# An antibody Fv against a bacterial nucleotidyltransferase domain-containing protein

Target sequence: MDLKQRPKRGTFMCSKSNLNDLLSEVAQYAQEYFGSSLDAVILYGSYARGDADDESDVDIMLLIKRSAEELAAQRKVWTKFGTALDLKYNVFTSFWLQDADTFYSWKDVMPFFNNIIKEGVRIRV

Starting Fv, numbered sequentially along each chain: VH: EVQLQESGAELMKPGASVKISCKATGYSLTDFSAEWIKQRPGHSLEWIGEIFPRRGKIYYNEKVKGKVTFTADASSNTAYMQLSSLTSEDSAVYYCARDNLYDVYWGQGTTLTVSS VL: DIELTQSPATLSVTPGDSVSLSCRASQSVINFLHWYQQKSHESPRLLIKYTSELESGIPSRFSGSGSGTDFTLSINSVETEDFGVYFCQQEYGTTDTFGGGTKLDIK

Co-folded model of the target and the binder:
């Protein structure tokens, strides 16, 4: 692959109402796609902290009871879903598919996972 | 109005390479994706892969890995698919498409003929 | 890859007949199955998405049903404009795949 880093996008900030609608759509799609393997849908980053600006991604972690290898193979589906949401809500979504076992095993020691614990907002599924 | 315009028909010899273009109008192609589909005469549709330029992601069907290369150019709003080491098995109509899960648009198709 | 098997390969009907086209997946695709129509020398046209959602502009005589591995496209009262080839597509797996097609012919 020879794509350069994606260009800086224009100014997109999601309103609170649109954010709730987006997250509901994510939770529904994740529940349909992963079924009983879905552990959690977690909003994190600046939108979860309340300090998002026009250039902020909507950062979403999916915790899934599947292997990391299986989740890597499913990234195309979620890249495509994220692109569709970006169009619908005029934002930039960022999906992190994480195997639940690794997350819970390392949540107290890995800074990224620890931040998810501290700042993340779990979306009711 | 969303439209995908593909390059014209190609007649190629075995072993050559060809680059098929897909120009988008009515939307920014590099903010979305371009999908490529092959159809041999009398056969079904075969997914080749998809490029997501803004996200910097490319996904190829494993069956065509090493045969196919996707690129996209933001300034011309055009996606490209290059096929290398052509054989008669590559003779087909090649479609580009935009599928955003809510609606889908297809190019008109590019006929590639590979003959000795 | 997830294989999609369509049956029958060809279906000959008279306008006004009602028909059902079958698509069977080699493993569950939940509801991530779509139906396309293709007429001679034309690009495919999306009819049904996510098993049963009728695409905008598609006549209501088309409907879809099923789940998991077994899916059906139904056409109530076939019209002359409906003749062509119908393909199912799945978007659940890593690689998108299409069925072999069902050709709908006039009897």
């Amino acid at each position: 692959m020879d794509l350069k880093q994606r260009p800086k996008r224009g100014t997109f900030m999601c309103s609170k109402s649109n954010l709730n609608d987006l997250l509901s759509e994510v939770a529904q799609y994740a529940q349909e796609y992963f079924g009983s393997s879905l552990d959690a849908v977690i909003l994190y980053g600046s939108y979860a902290r309340g300090d998002a600006d026009d250039e902020s991604d909507v950062d979403i972690m999916l915790l899934i009871k599947r292997s990391a290898e299986e989740l890597a193979a499913q990234r195309k589906v979620w890249t495509k879903f994220g692109t569709a949401l970006d169009l619908k809500y005029n934002v930039f979504t960022s999906f992190w598919l994480q195997d639940a076992d690794t997350f819970y095993s390392w949540k107290d020691v890995m800074p990224f996972f620890n931040n998810i614990i501290k700042e993340g907002v779990r979306i009711r599924v | 109005e969303v439209q995908l315009q593909e390059s014209g028909a190609e007649l190629m010899k075995p072993g050559a390479s060809v680059k098929i273009s897909c120009k988008a109008t009515g939307y920014s192609l590099t903010d979305f994706s371009a999908e490529w589909i092959k159809q041999r005469p009398g056969h079904s549709l075969e997914w080749i892969g998809e490029i997501f330029p803004r996200r910097g992601k490319i996904y190829y069907n494993e069956k065509v890995k090493g045969k196919v290369t996707f690129t996209a150019d933001a300034s011309s709003n055009t996606a490209y698919m290059q096929l290398s080491s052509l054989t008669s098995e590559d003779s087909a109509v090649y479609y580009c498409a935009r599928d955003n899960l809510y609606d889908v648009y297809w190019g008109q198709g590019t006929t590639l003929t590979v003959s000795s | 890859d997830i294989e999609l098997t369509q049956s029958p390969a060809t279906l000959s009907v008279t306008p006004g007949d009602s028909v059902s086209l079958s698509c069977r997946a080699s493993q569950s695709v939940i509801n991530f199955l779509h139906w396309y129509q293709q007429k001679s020398h034309e690009s495919p046209r999306l009819l049904i998405k996510y098993t049963s959602e009728l695409e905008s502009g598609i006549p209501s005589r088309f409907s879809g049903s099923g789940s998991g591995t077994d899916f059906t496209l139904s056409i109530n009262s076939v019209e002359t404009e409906d003749f062509g080839v119908y393909f199912c597509q799945q978007e659940y797996g890593t690689t998108d795949t299409f069925g072999g097609g069902t050709k709908l012919d006039i009897k």

All structures and binding effects here are computed estimates that experiments would have to confirm.

## CDR-H2 and the light-chain contacts at Tyr33

The first mutant is VH R54T + VL Y92R. VH Arg54 lies against the target's Arg9, and VL Tyr92 packs on the target's Tyr33. (Throughout, residues without VH or VL belong to the target.) The pair leaves a weaker predicted binder, so the starting Fv remains the working design. The pose shifts, and VH Thr54 only grazes Phe92. VL Arg92 keeps a backbone hydrogen bond to Tyr33 but loses the packing and brings positive charge near Arg66. That could be the cost, though either mutation may contribute.

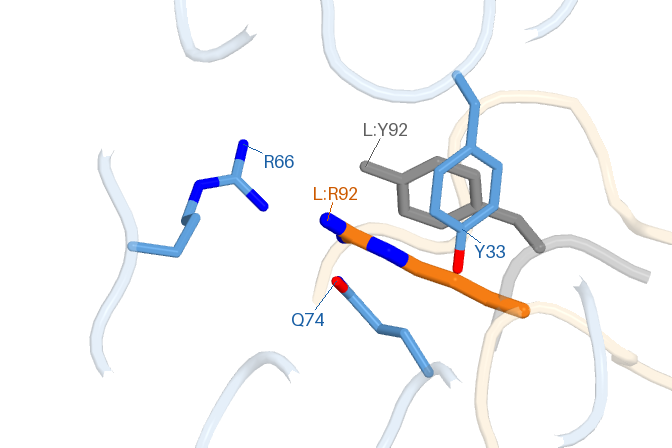
VL Y92R near Tyr33 and Arg66, with the old side chain gray, the new one orange and target residues blue. Throughout, dashed lines are the polar contacts of just the one model drawn; a bond that most other predictions lack is treated as absent in the text.

VH Y59A removes a tyrosine that packs on Lys76 and Thr79 and hydrogen-bonds to the latter. Predicted binding is greatly weakened. The mutant cannot be placed reliably on the target, which suggests that the ring and its hydroxyl help anchor the Fv on this helix.

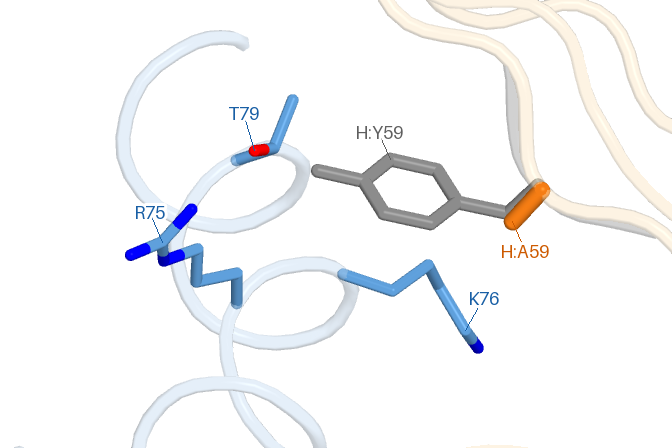
VH Y59A overlaid on the working design's pose, with Arg75, Lys76 and Thr79.

VH F52P + R54S replaces a phenylalanine resting on Thr79, Lys80 and Thr83, along with the arginine beside Arg9. Modelled binding is severely impaired, and no convincing complex emerges. Proline removes a broad packing surface and may distort the loop, but its effect cannot be separated from the serine's.

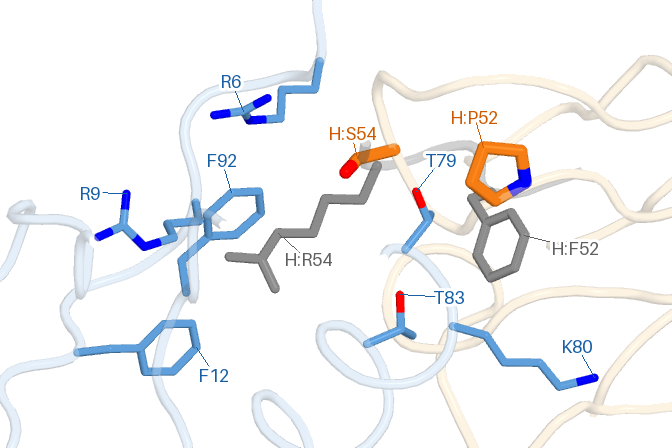
VH F52P + R54S superimposed on the working design's pose, near Arg9, Thr79, Lys80 and Thr83.

VL N31K + F32H changes an asparagine hydrogen-bonded to Glu32 and a phenylalanine packed against Tyr29, Glu32 and Tyr33. Afterward, the predicted affinity is about the same, and the pair is not kept. VL Lys31 merely brushes Glu32, while VL His32 hydrogen-bonds to Tyr29 and stays against Tyr33. The smaller, polar ring seems an adequate substitute.

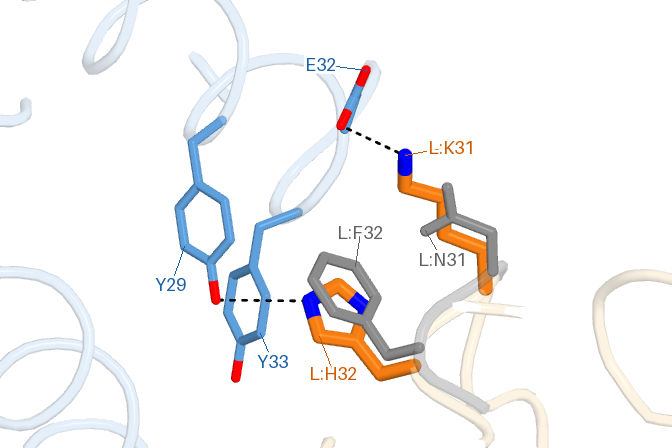
VL N31K + F32H beside Tyr29, Glu32 and Tyr33.

VH R54L + Y59S alters the neighbor of Arg9 and the tyrosine on Lys76 and Thr79. With both introduced, the prediction is a large impairment, again without a trustworthy pose. Given the alanine result, losing the tyrosine could be enough to explain it, so we learn little about the leucine.

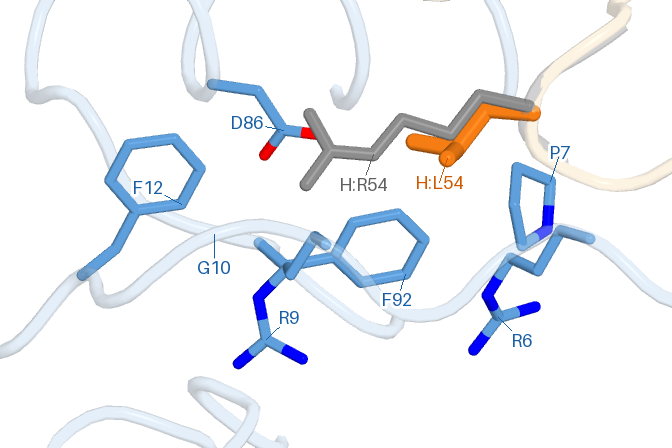
VH R54L laid onto the working design's pose, near Arg6, Arg9 and Phe92.

VH R55H replaces an arginine that forms a salt bridge with Asp86, hydrogen-bonds to Gly82, Thr83 and Thr93, and packs on Gly82 and Phe92. Compared with the working design, it gives roughly equivalent computed binding and is not adopted. VH His55 hydrogen-bonds to Asp86 and still packs on Phe92, while VH Arg54 takes over the salt bridge. This backup probably cushions the loss of so many contacts.

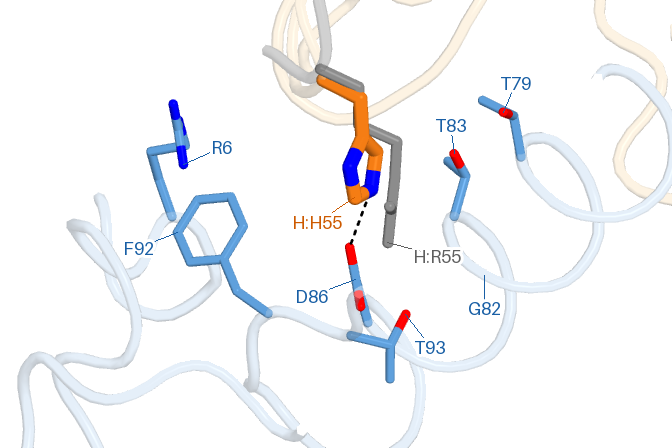
VH R55H among Gly82, Thr83, Asp86, Phe92 and Thr93.

## Around Thr79, Lys80 and the two target tyrosines

In VH K57E + VL E91D, the heavy-chain lysine packs on Thr79 and the light-chain glutamate pairs with Lys80. The result is a stronger predicted binder, which becomes the working design. VH Glu57 keeps the packing and adds a hydrogen bond to Thr79 and a salt bridge with Arg75. The shorter VL Asp91 gives up Lys80 and just skims Val77. Reversing a charge beside a basic helix is the plausible gain, although neither mutation is tested alone.

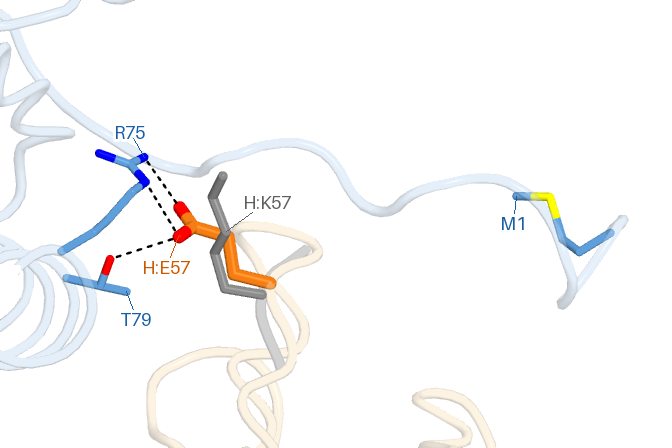
VH K57E with Arg75 and Thr79.

VH Y102E + VL F32H changes a tyrosine now only lightly touching Glu25, Ala84 and Lys88, and the phenylalanine on Tyr29 and Tyr33. Predicted binding improves, and both mutations carry forward. VH Glu102 has no persistent contact, and VL His32 packs only on Tyr33. Elsewhere, VL Ile30 settles against Tyr33 and VL Thr94 gains a hydrogen bond to the Arg75 backbone. The mutated residues' own contacts do not explain the improvement.

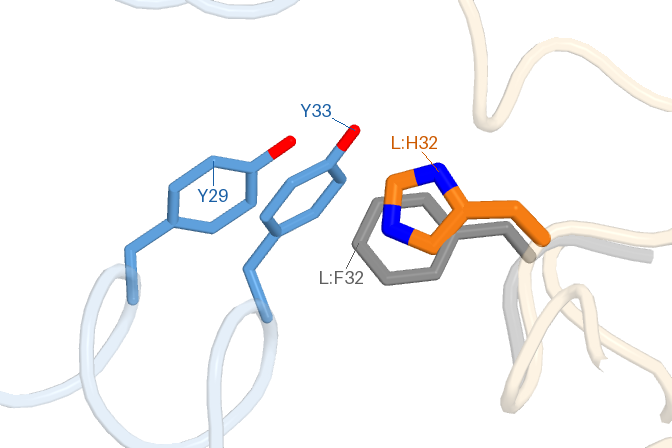
VL F32H beside Tyr29 and Tyr33.

## CDR-L3 and the Lys76 helix

VL T94V swaps a hydroxyl for a methyl group. The threonine hydrogen-bonds to the backbone of Ala73, Arg75 and Lys76 and packs on Ala73 and Lys76. Modelled binding is impaired, and the mutation is dropped. Valine retains only the packing and main-chain hydrogen bond with Ala73. Since the two side chains are nearly the same shape, the lost polar contacts are the likely cause.

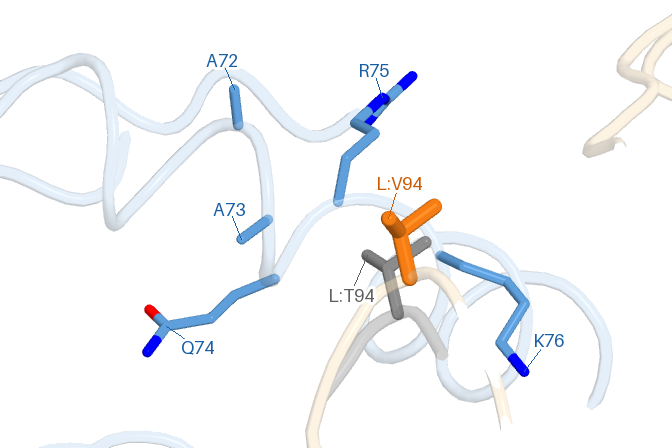
VL T94V against the stretch from Ala72 to Lys76.

VL D91T removes the charge from an aspartate that scarcely reaches Val77. The expected affinity is essentially the same, so the aspartate stays. Threonine makes the same glancing contact, suggesting that this position now contributes little.

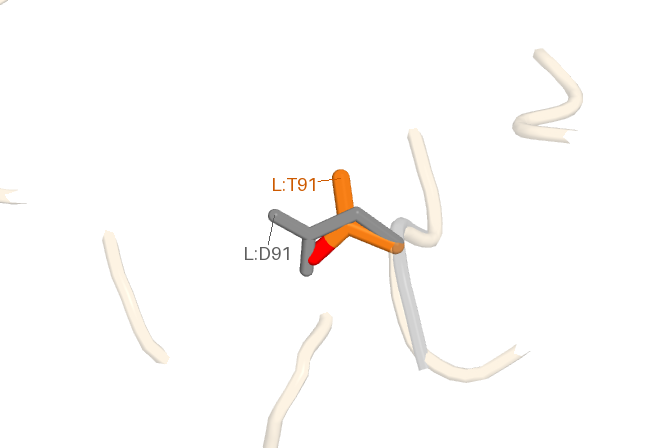
VL D91T, with no target residue close enough to be drawn.

VH E50F replaces a glutamate that now forms salt bridges with both Lys76 and Lys80. The predicted verdict is a large loss of binding. The phenylalanine packs on Lys76 and Thr79, but the pose shifts and VH Phe52 loses its hold on both lysines. Added bulk apparently cannot replace a negative charge between two positive ones.

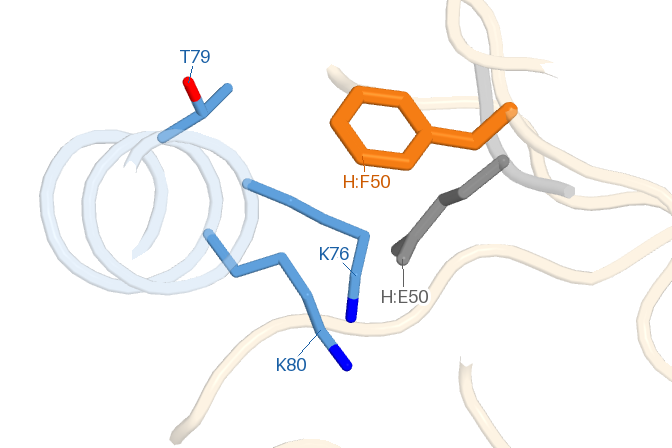
VH E50F with Lys76, Thr79 and Lys80.

VL T94N puts an amide in place of the threonine bonded to the backbone at Ala73, Arg75 and Lys76. It produces tighter predicted binding and becomes the working design. The asparagine hydrogen-bonds to the backbone of Ala72, Arg75 and Lys76, keeping the packing and the main-chain bond to Ala73. VH Thr71 also comes to rest on Met1. The amide, a longer-reaching donor and acceptor, probably fits this exposed backbone better.

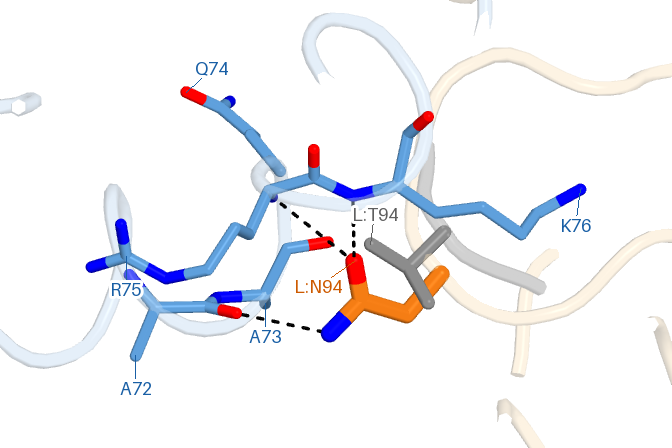
VL T94N alongside Ala72, Ala73, Arg75 and Lys76.

## The rim and center of the interface

VH T30I + VL I30G changes a threonine with no lasting target contact and an isoleucine lying on Tyr33. The pair leaves an about equally good binder in the model and is set aside. VH Ile30 gains packing on Pro7, while VL Gly30 loses touch with the target. The effects may cancel, or both may be small.

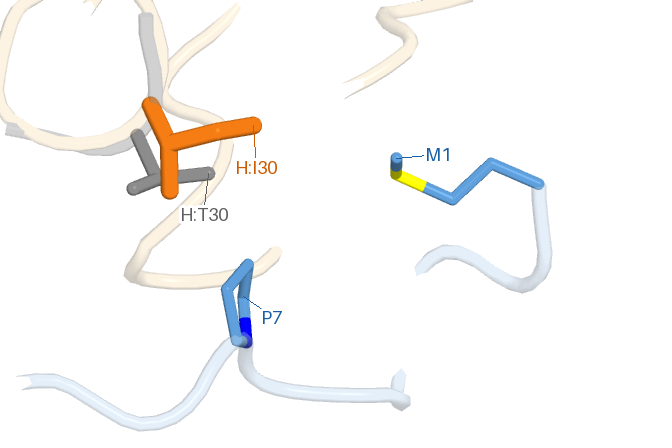
VH T30I near Met1 and Pro7.

VH L101F + VL N94I replaces the leucine on Lys80 and Phe81 and the asparagine bonded to the backbone around Arg75. Predicted binding falls sharply. VH Phe101 touches more of the target, adding Tyr29 and Ala84, but VL Ile94 keeps only main-chain hydrogen bonds. As with valine, a nonpolar side chain here is a likely culprit, though the larger ring may share the blame.

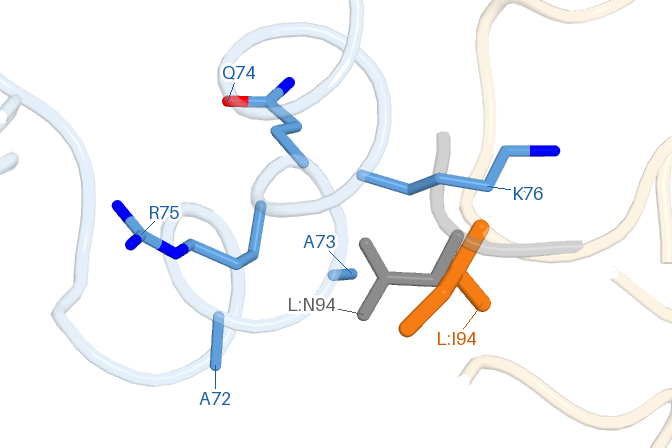
VL N94I beside the segment from Ala72 to Lys76.

VH Y59S + VL D96T changes the tyrosine on Lys76 and Thr79 and an aspartate salt-bridged to Lys76. Computed binding is strongly impaired. VH Ser59 hardly reaches Lys76 and loses Thr79, while VL Thr96 offers Lys76 only a neutral hydrogen bond. Both plausibly loosen the grip on this lysine, but the aspartate's share is unknown.

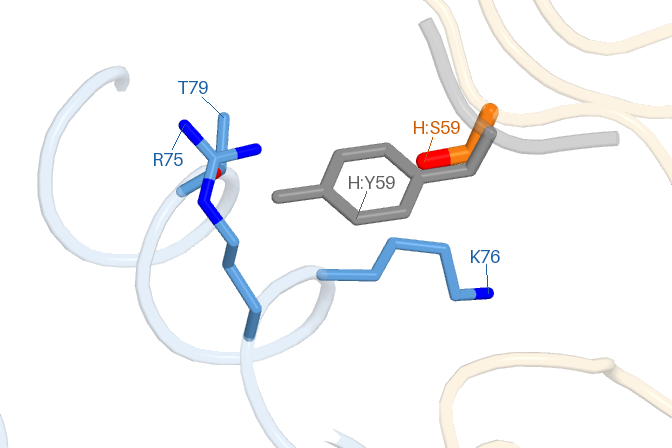
VH Y59S with Arg75, Lys76 and Thr79.

## What the target asks of a binder

The best design overall carries VH K57E + Y102E and VL F32H + E91D + T94N. It is predicted to bind far better than the starting Fv, with a confidently modelled interface.

Final sequence: VH: EVQLQESGAELMKPGASVKISCKATGYSLTDFSAEWIKQRPGHSLEWIGEIFPRRGEIYYNEKVKGKVTFTADASSNTAYMQLSSLTSEDSAVYYCARDNLEDVYWGQGTTLTVSS VL: DIELTQSPATLSVTPGDSVSLSCRASQSVINHLHWYQQKSHESPRLLIKYTSELESGIPSRFSGSGSGTDFTLSINSVETEDFGVYFCQQDYGNTDTFGGGTKLDIK

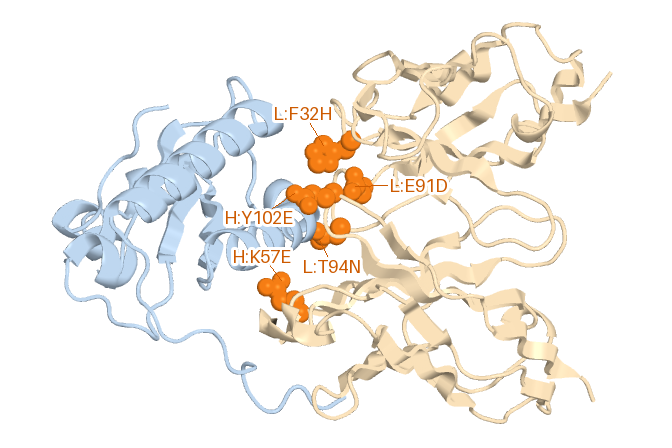
The final complex, with the target pale blue, the binder pale orange and side chains that differ from the start as orange spheres.

The predictions favor acidic and aromatic side chains around the helix bearing Lys76, Thr79 and Lys80. VH Glu50 bridges both lysines, supported by VL Asp96 at Lys76 and by VH Glu35 and VH Asp99 at Lys80. VH Tyr59 and VH Phe52 pack along that helix, and VH Leu101 meets Lys80 and Phe81. Glutamate at VH 57 comes with an improvement and hydrogen-bonds to Thr79, although its Arg75 salt bridge is absent from the final model.

At VL 94, the models prefer a small polar side chain that can bond to the target's backbone, with asparagine ahead of threonine. Tyr33 is met by rings at VL 32 and VL 92, and Asp86 by an arginine from CDR-H2. VL 91 and VH 55 tolerate the substitutions tried alone.

The predictions argue most clearly against shrinking VH Tyr59, trading VH Glu50 for a hydrophobic ring, or making VL 94 nonpolar. Proline at VH 52 and arginine at VL 92 also look unfavorable, though each appears only alongside another mutation.